Nanobody variants against muconolactone Delta-isomerase

The target is muconolactone Delta-isomerase from Actinomycetes: MTSHFIVQIELAAPDDLSAETLVSLRAQETVRARELAEAGALIRLWRIPTRWANIGLWAADDEAALRSTLDSLPLRSLMTITISPVVRHPSDPDGDCNQRTDQR

The starting nanobody, numbered sequentially along its chain: QVQLVESGGSLVQPGGSLRLSCAASGRTKITLAMGWFRQAPGKEREFVAAIRWSDGKTNYADSAKGRFTLSRDNTKNTVYLQMNSLKPDDTAVYYCAAALAVIGLTNERRYRYWGQGTQVTVSS

Co-folded model of the target and the binder:
């Protein structure tokens, strides 16, 4: 059974982290995020524009699985993470009646 | 990127036991779970068991429950499928597979990397 989560991530680099190391980790993070998107674990990702932070829609079999997925992120040690489990709301505009036509 | 090598398949008598191994190499840190699937002649490939690397949580197909045990050794990047009380119906090629995320591990489409398979034959 696949579950869905809203994950808010706040990032902060320590003062002594070199710029070269940070550039390398950010490049690795981009690669890992794409792998997780292709695997179906990362569904949507939005940047919070006022700070180094993002909100994403994630899938995993349970919260422990989600945490292991997040722990695989190259920038994990810089992150403070908030996880909110979610389910489809009956009023979701992308509900079953809009999605059930299966035309394609 | 990730290579998987199965071993341990052989011919055994009904009621016997076998231990299959699957060793992962390459970019193993990107894989979060391992699974075993099997395909008997003329049948579709089916799920057998899966294990999560981080906590060792397992999931078994109904046909495997109580007879098969899946375990992992994180230091060797290897998983083991202990198969006991084998029946002729267990005859198949057994495939090891690796998933990049822990999502729907009974679905073979969730597995990115696959081994070549190892033959298990249960016959008197």
């Amino acid at each position: 059974m696949t579950s869905h989560f809203i994950v808010q991530i706040e990032l902060a680099a320590p003062d002594d982290l070199s710029a070269e190391t940070l550039v390398s980790l950010r490049a690795q993070e981009t690669v890992r995020a794409r792998e997780l998107a292709e695997a179906g674990a990362l569904i949507r990702l939005w940047r919070i524009p006022t700070r180094w932070a993002n909100i994403g829609l994630w899938a995993a079999d349970d919260e422990a699985a989600l945490r292991s997925t997040l722990d695989s992120l190259p920038l994990r040690s810089l992150m403070t993470i908030t996880i909110s489990p979610v389910v489809r709301h009956p009023s979701d505009p992308d509900g079953d009646c809009n999605q059930r036509t299966d035309q394609r | 990127q990730v290579q998987l090598v199965e071993s341990g398949g052989s011919l055994v008598q009904p009621g016997g036991s076998l231990r299959l191994s699957c060793a992962a190499s390459g970019r193993t840190k990107i894989t979060l779970a391992m699974g075993w699937f099997r395909q008997a002649p003329g049948k579709e490939r089916e799920f057998v068991a899966a294990i999560r690397w981080s906590d060792g949580k397992t999931n078994y197909a109904d046909s495997a429950k109580g007879r098969f045990t899946l375990s992992r050794d994180n230091t060797k990047n290897t998983v083991y499928l202990q198969m006991n009380s084998l029946k002729p119906d267990d005859t198949a090629v057994y495939y090891c597979a690796a998933a990049l995320a822990v999502i729907g591990l009974t679905n073979e489409r969730r597995y990115r990397y696959w081994g070549q398979g190892t033959q298990v034959t249960v016959s008197s």

All structures and binding effects here are computed estimates, and only experiments could confirm them.

Variant 1. When R27H is introduced into the starting design, predicted binding is weakened. Binder R27, in CDR1, forms a salt bridge with E35 on a target helix, while H27 makes no stable contact. Histidine is shorter and mostly uncharged at neutral pH, so it probably lacks both the reach and the charge to pair with the glutamate. The starting sequence remains the working design.

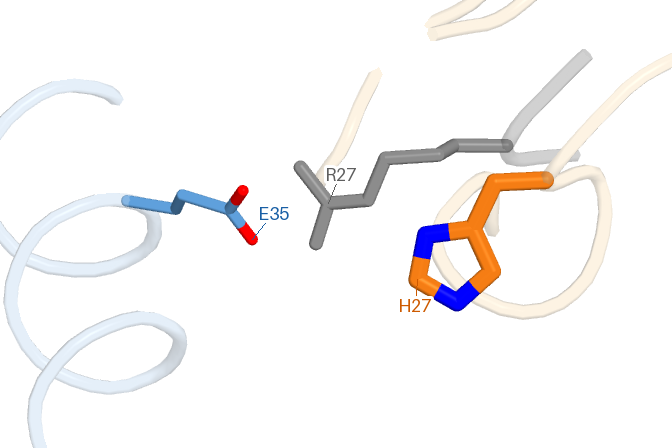
R27H near target E35, with the old side chain in gray, the new one in orange and target residues in blue. Here and below, any dashes link polar atoms that lie close in one sampled model; the text counts only contacts that most of the models share.

Variant 2. The R27K+R52G variant shows sharply reduced predicted binding. In the working design, R27 pairs with target E35, and R52 in CDR2 forms a salt bridge with target D62 while resting against A65. The variant cannot be placed reliably on the target. Lysine preserves the charge at 27, whereas glycine strips position 52 of both charge and packing surface. That makes R52G the likelier cause, though the mutations are not separated. Neither is kept.

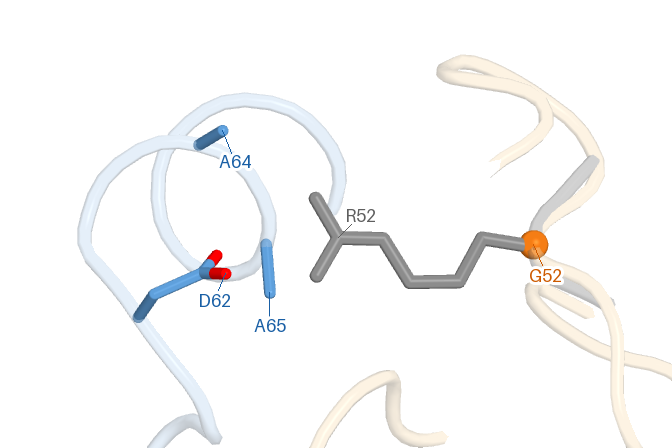
R52G overlaid on the earlier design's pose, with target D62, A64 and A65.

Variant 3. Introducing I30L+L105R greatly decreases the predicted affinity. I30 in CDR1 hydrogen-bonds to target R32 through its backbone, and L105 in CDR3 only grazes target D61. No dependable complex emerges for the variant. Leucine has the same backbone groups as isoleucine, and arginine might seem a good partner for an aspartate, so the old contacts offer no clear explanation. Both mutations are dropped.

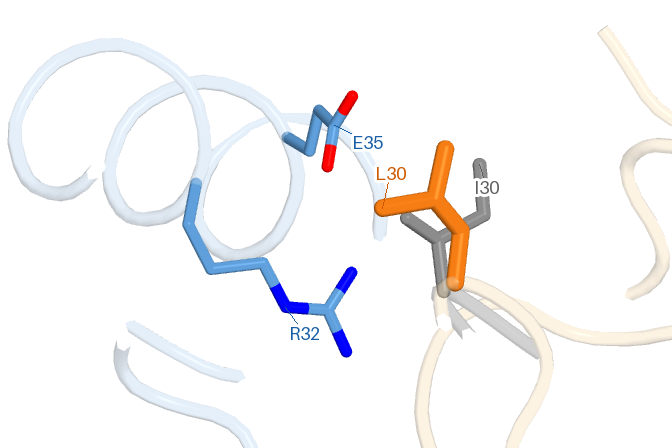
I30L beside target R32 and E35.

Variant 4. R52Y on the binder: predicted binding is far below that of the working design. Tyrosine could in principle cover target A65, but it cannot replace the arginine's salt bridge with D62, and its rigid ring needs a differently shaped space. The binding mode becomes uncertain. This single mutation suggests that a long, flexible, positive side chain matters here, consistent with the earlier variant containing R52G. R52 stays.

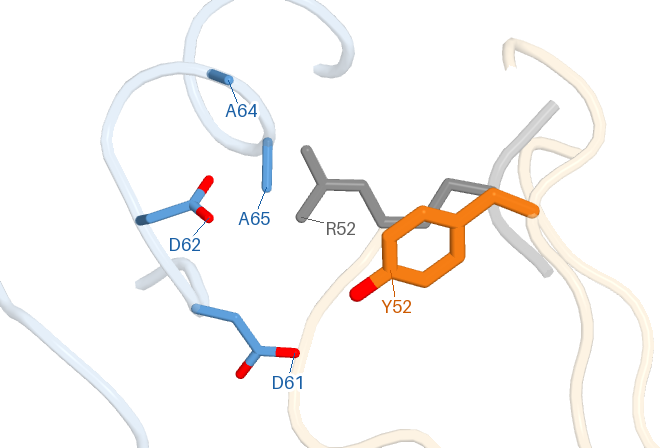
R52Y with target D61, D62, A64 and A65.

Variant 5. With G104V+L105I in the working design, predicted binding is severely weakened. G104 in CDR3 makes a backbone hydrogen bond to D61 in a target loop, which L105 merely brushes. The variant has no well-defined position on the target. Glycine permits close approach and backbone angles that branched residues resist, so adjacent valine and isoleucine may distort this part of CDR3. Their separate effects are unknown, and neither is retained.

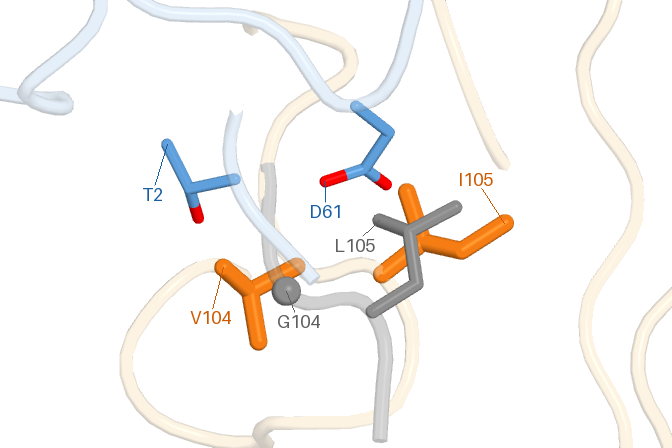
G104V+L105I near target T2 and D61.

Variant 6. The V102H+I103T variant shows much poorer predicted binding. In CDR3, V102 shares a main-chain hydrogen bond with target D61 and packs against D61 and A65, while I103 lies on target T2, G40, A41 and A59. Modelling gives no trustworthy arrangement after the change. The patch is rich in alanine and glycine, so making both binder residues more polar plausibly costs hydrophobic contact, and the histidine ring may also be too bulky. The pair is discarded.

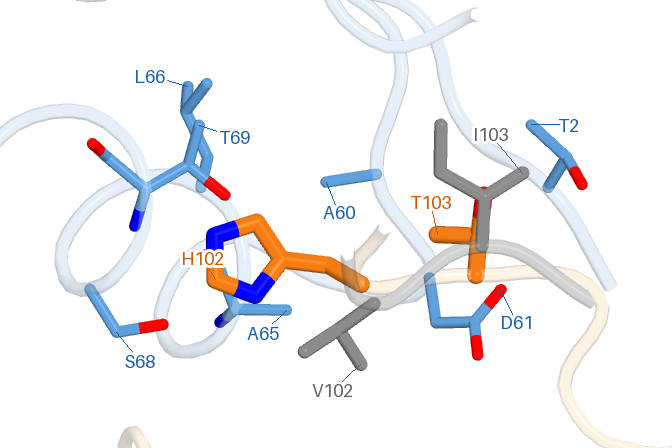
V102H+I103T overlaid on the earlier design's pose, with target residues including T2, A60, D61, A65 and T69.

Variant 7. Introducing S54P lowers the predicted affinity substantially. Binder S54, in CDR2, makes only marginal contact with target S68, yet the proline variant finds no convincing binding mode. So little direct contact is at stake that an indirect cause seems likely. Proline removes the backbone NH and restricts the chain, which could reshape the loop carrying R52 and K57, both salt-bridged to target D62. The working design is unchanged.

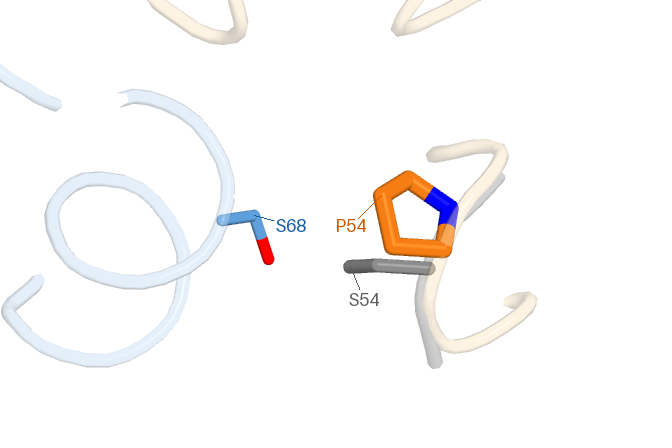
S54P next to target S68.

Variant 8. S54A on the binder: predicted binding is about level with the working design. Alanine skims target S68 just as serine does, so the hydroxyl appears to contribute little. This supports the inference that proline's cost comes from its ring and backbone constraint, since simply losing the serine is tolerated. With no gain, S54 is retained.

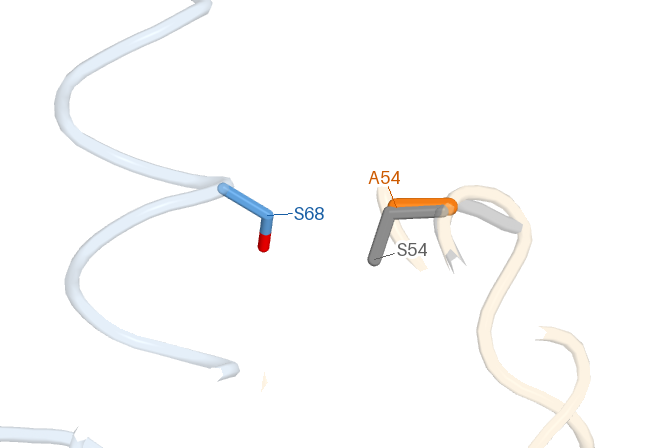
S54A next to target S68.

Variant 9. When V102P enters the working design, predicted binding improves. P102 still packs against target A65, although valine's packing and main-chain hydrogen bond with D61 are not seen in this model. Elsewhere, binder L32 gains contact with target S72, and I103 with A60 on a target strand. Proline is compact and nonpolar, and here its rigidity may hold CDR3 in a shape that seats the neighboring residues better. V102P is carried forward.

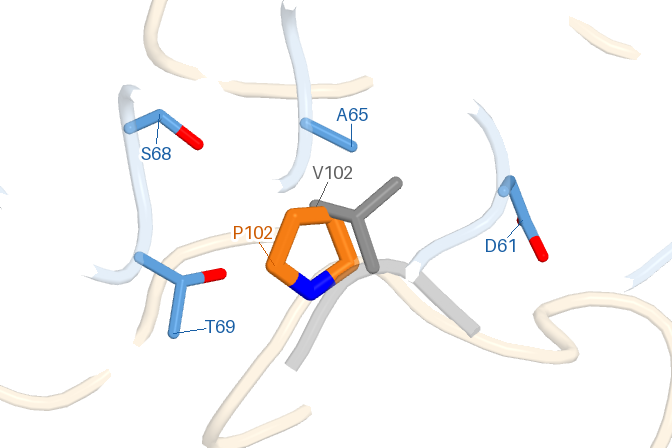
V102P with target D61, A65, S68 and T69.

Variant 10. The I103V+T106R variant shows improved predicted binding. In the working design, I103 contacts target T2, A59 and A60. V103 keeps A59 and A60 and exchanges T2 for A41, so the shorter side chain may settle more neatly among the alanines. Position 106, also in CDR3, has no persistent target contact as either threonine or arginine, though added positive charge could suit this acidic surface from a distance. The gain cannot be assigned to either mutation alone, and both join the working design.

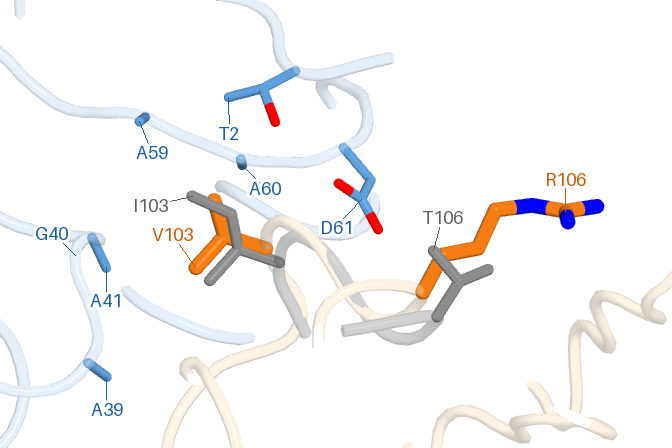
I103V+T106R with target T2, A39, G40, A41, A59, A60 and D61.

Variant 11. Introducing P102K causes a large drop in predicted affinity. In the current model, P102 rests on target A65 and does show the main-chain hydrogen bond with D61, necessarily through its carbonyl because proline has no NH. The lysine variant cannot be positioned with confidence. Despite the nearby acidic residues, a long, charged side chain probably fits poorly so close to the target helix, and the restraint on CDR3 is also lost. P102 stays.

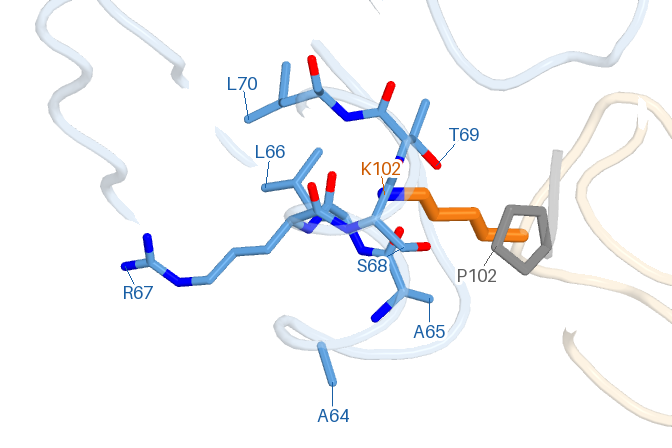
P102K overlaid on the earlier design's pose, with target residues A64 through L70.

Variant 12. R110P on the binder: predicted binding is up relative to the working design. R110, in CDR3, hydrogen-bonds to the backbone of target A39 in the starting design, but by this stage it only brushes A39 and G40. P110 likewise just grazes A39. The new contacts come from neighboring binder R109, which hydrogen-bonds to the backbone of target A37 and E38 and packs against A39. Proline may orient R109 toward the end of this helix, where exposed carbonyls suit an arginine. R110P is adopted.

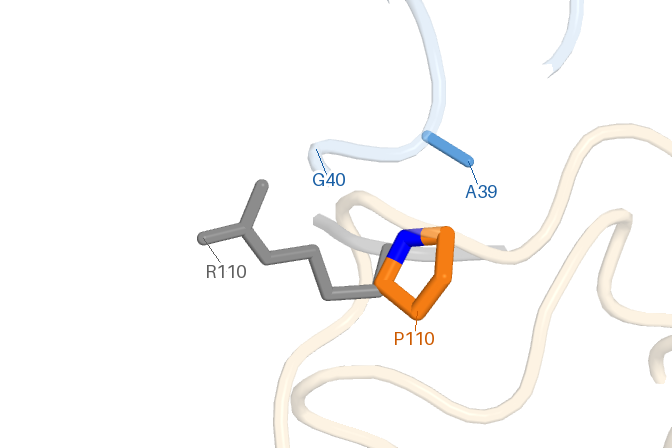
R110P near target A39 and G40.

Variant 13. When L32H is placed in the working design, predicted binding weakens. Binder L32, in CDR1, packs against T69 and S72 on a target helix. H32 instead hydrogen-bonds to and lies against target R32, and binder I30 loses its backbone hydrogen bond to that arginine. Binder V103 gains contact with target A39, and binder R112 forms a salt bridge with target E35. These additions apparently do not make up for the leucine packing and the I30 bond, so L32 is kept.

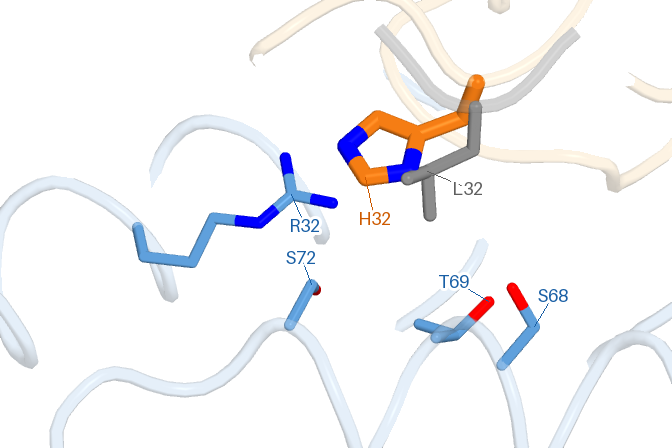
Binder L32H with target R32, S68, T69 and S72.

Variant 14. The V103H variant shows greatly reduced predicted binding. V103 sits against target G40, A41, A59 and A60, between a loop and a strand, and histidine leaves the complex without a reliable geometry. This site accepts both isoleucine and valine, but its small residues offer no side-chain partner for a polar ring. Poor shape and unsatisfied hydrogen-bonding groups are both plausible causes. V103 remains.

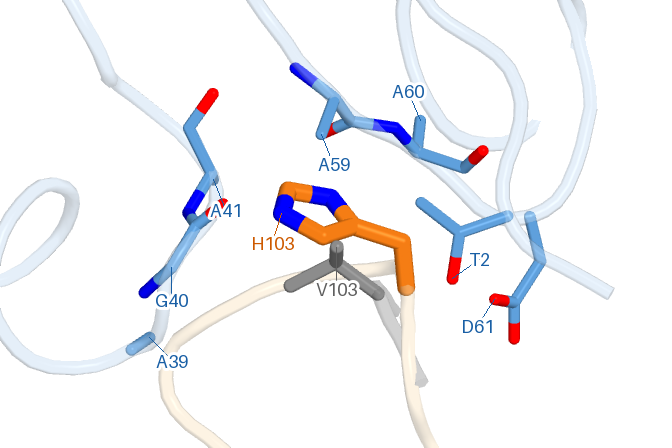
V103H overlaid on the earlier design's pose, with target T2, A39 through A41, and A59 through D61.

Variant 15. Introducing P102I decreases the predicted affinity sharply. I102 preserves the main-chain hydrogen bond with target D61 and the packing against A65, and adds packing against D61, much like the original valine. Binder L32, however, loses target S72, the contact that appeared with proline. These modest changes do not account for so large a loss. The larger side chain or freer backbone may shift how the binder sits, suggesting that hydrophobicity alone is insufficient at 102. The mutation is rejected.

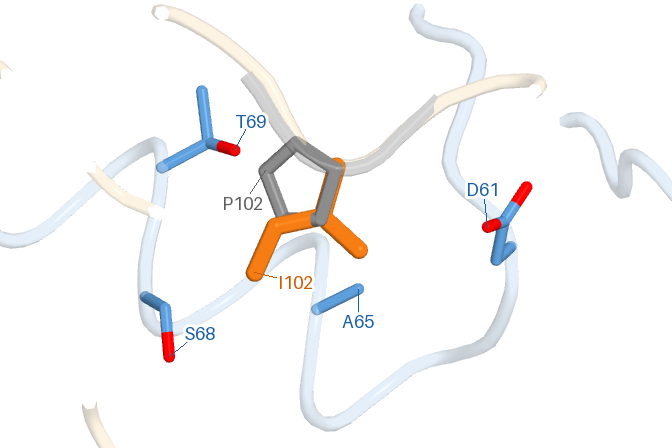
P102I with target D61, A65, S68 and T69.

Variant 16. P102I+P110R on the binder: predicted binding is far down against the working design. This removes both CDR3 prolines, P102 at target D61 and A65 and P110 at the edge of A39, and no credible docking results. P102I is already very costly alone, and P110R reverses a favorable mutation, so the outcome agrees with both single changes. Both prolines stay.

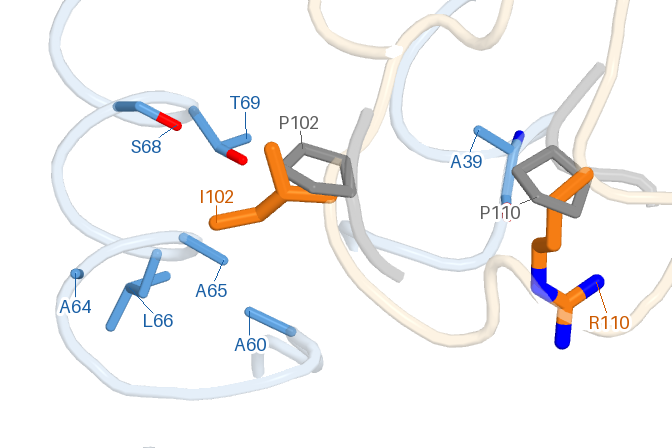
P102I+P110R overlaid on the earlier design's pose, with target residues including A39, A60, A65 and T69.

Variant 17. With A101R in the working design, predicted binding is much weaker. Binder A101, in CDR3, lightly touches target L36, A39, A41 and T69, and the arginine variant has no clearly defined placement. Light contact with several surrounding residues can indicate a confined space. Arginine probably cannot fit there, and would bring a charge into largely nonpolar surroundings. A101 is retained.

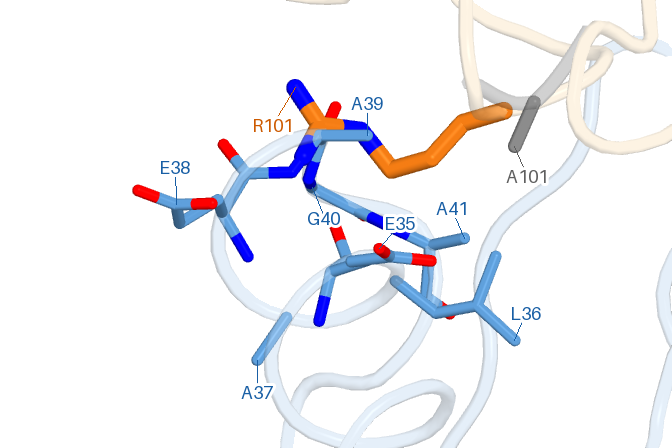
A101R overlaid on the earlier design's pose, with target residues E35 through A41.

Variant 18. The V103D variant shows a steep fall in predicted binding. Valine's packing against target G40, A41, A59 and A60 gives way to an uncertain binding mode. Aspartate is similar in size, which points to chemistry as the cause: its carboxylate would have to shed water against a nonpolar patch, close to the like charge of target D61. Together with V103H, this argues for an aliphatic side chain, and V103 stays.

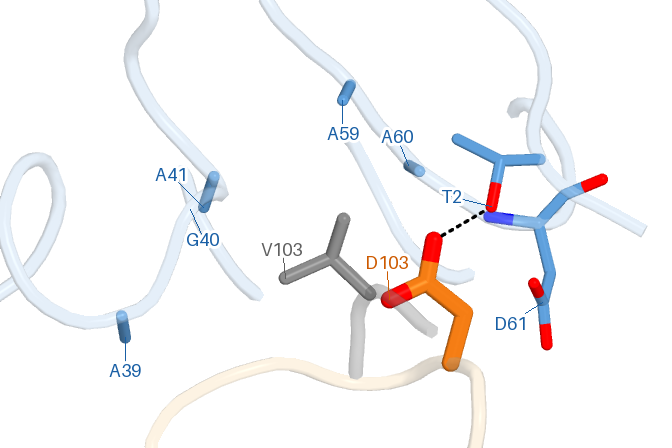
V103D with target T2, A39 through A41, and A59 through D61.

Variant 19. Introducing I30V+P102D strongly reduces the predicted affinity. V30 preserves the backbone hydrogen bond to target R32. D102 still packs against target A65, but it loses the main-chain bond with D61 and puts a negative charge close to that aspartate. Binder V103 also loses contact with target G40. Repulsion and the loss of proline are the likeliest causes, although I30V is not tested alone. Neither mutation is kept.

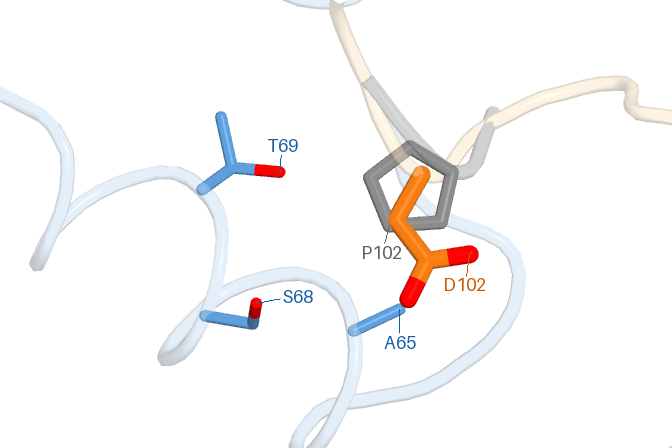
P102D with target A65, S68 and T69.

The best design overall is variant 12, which carries V102P+I103V+T106R+R110P and is predicted to bind far better than the start, with a confidently modelled interface.

Its sequence is: QVQLVESGGSLVQPGGSLRLSCAASGRTKITLAMGWFRQAPGKEREFVAAIRWSDGKTNYADSAKGRFTLSRDNTKNTVYLQMNSLKPDDTAVYYCAAALAPVGLRNERPYRYWGQGTQVTVSS

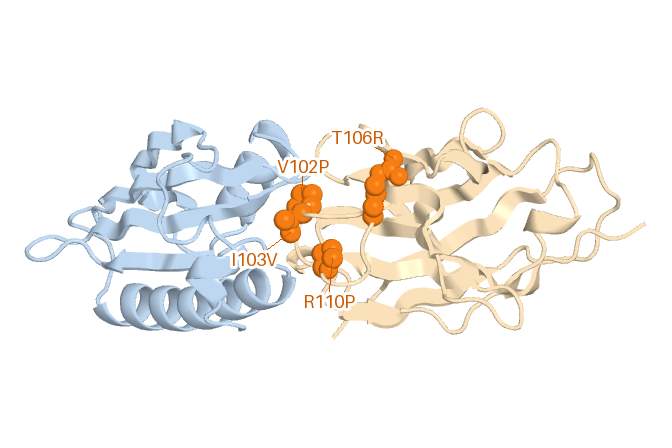
The final complex, with the target in pale blue, the binder in pale orange and side chains that differ from the start as orange spheres.

For this target, the predictions favor a compact, largely nonpolar CDR3 segment flanked by positive residues. Binder 101 is best left small. Proline is preferred at 102, against target A65, and a modest aliphatic side chain such as valine suits 103, against target G40, A41, A59 and A60. The backbones of P102 and G104 hydrogen-bond to target D61, while L100 packs against target E35 and A39 and bonds through its backbone to target R32. Proline at 110 appears to help R109 engage target A37, E38 and A39, and R112 pairs with target E38.

In CDR2, the models favor arginine at 52, which shares target D62 with K57, while 54 accepts serine or alanine. In CDR1, they favor leucine at 32 against target T69 and S72, along with the backbone bond from I30 to target R32. Arginine is preferred over histidine at 27, although its early salt bridge is absent from the final model. The roles of K57, L100, R109 and R112 rest on modelled contacts alone, and the value of R106 is unresolved.

The predictions argue against charged or bulky residues at 101 through 103, even isoleucine at 102, and against replacing R52, putting histidine at 32 or proline at 54, or placing branched residues together at 104 and 105. Positive charge appears useful where it can reach the target's acidic side chains or exposed backbone carbonyls, and costly in the tight, alanine-rich center of the site.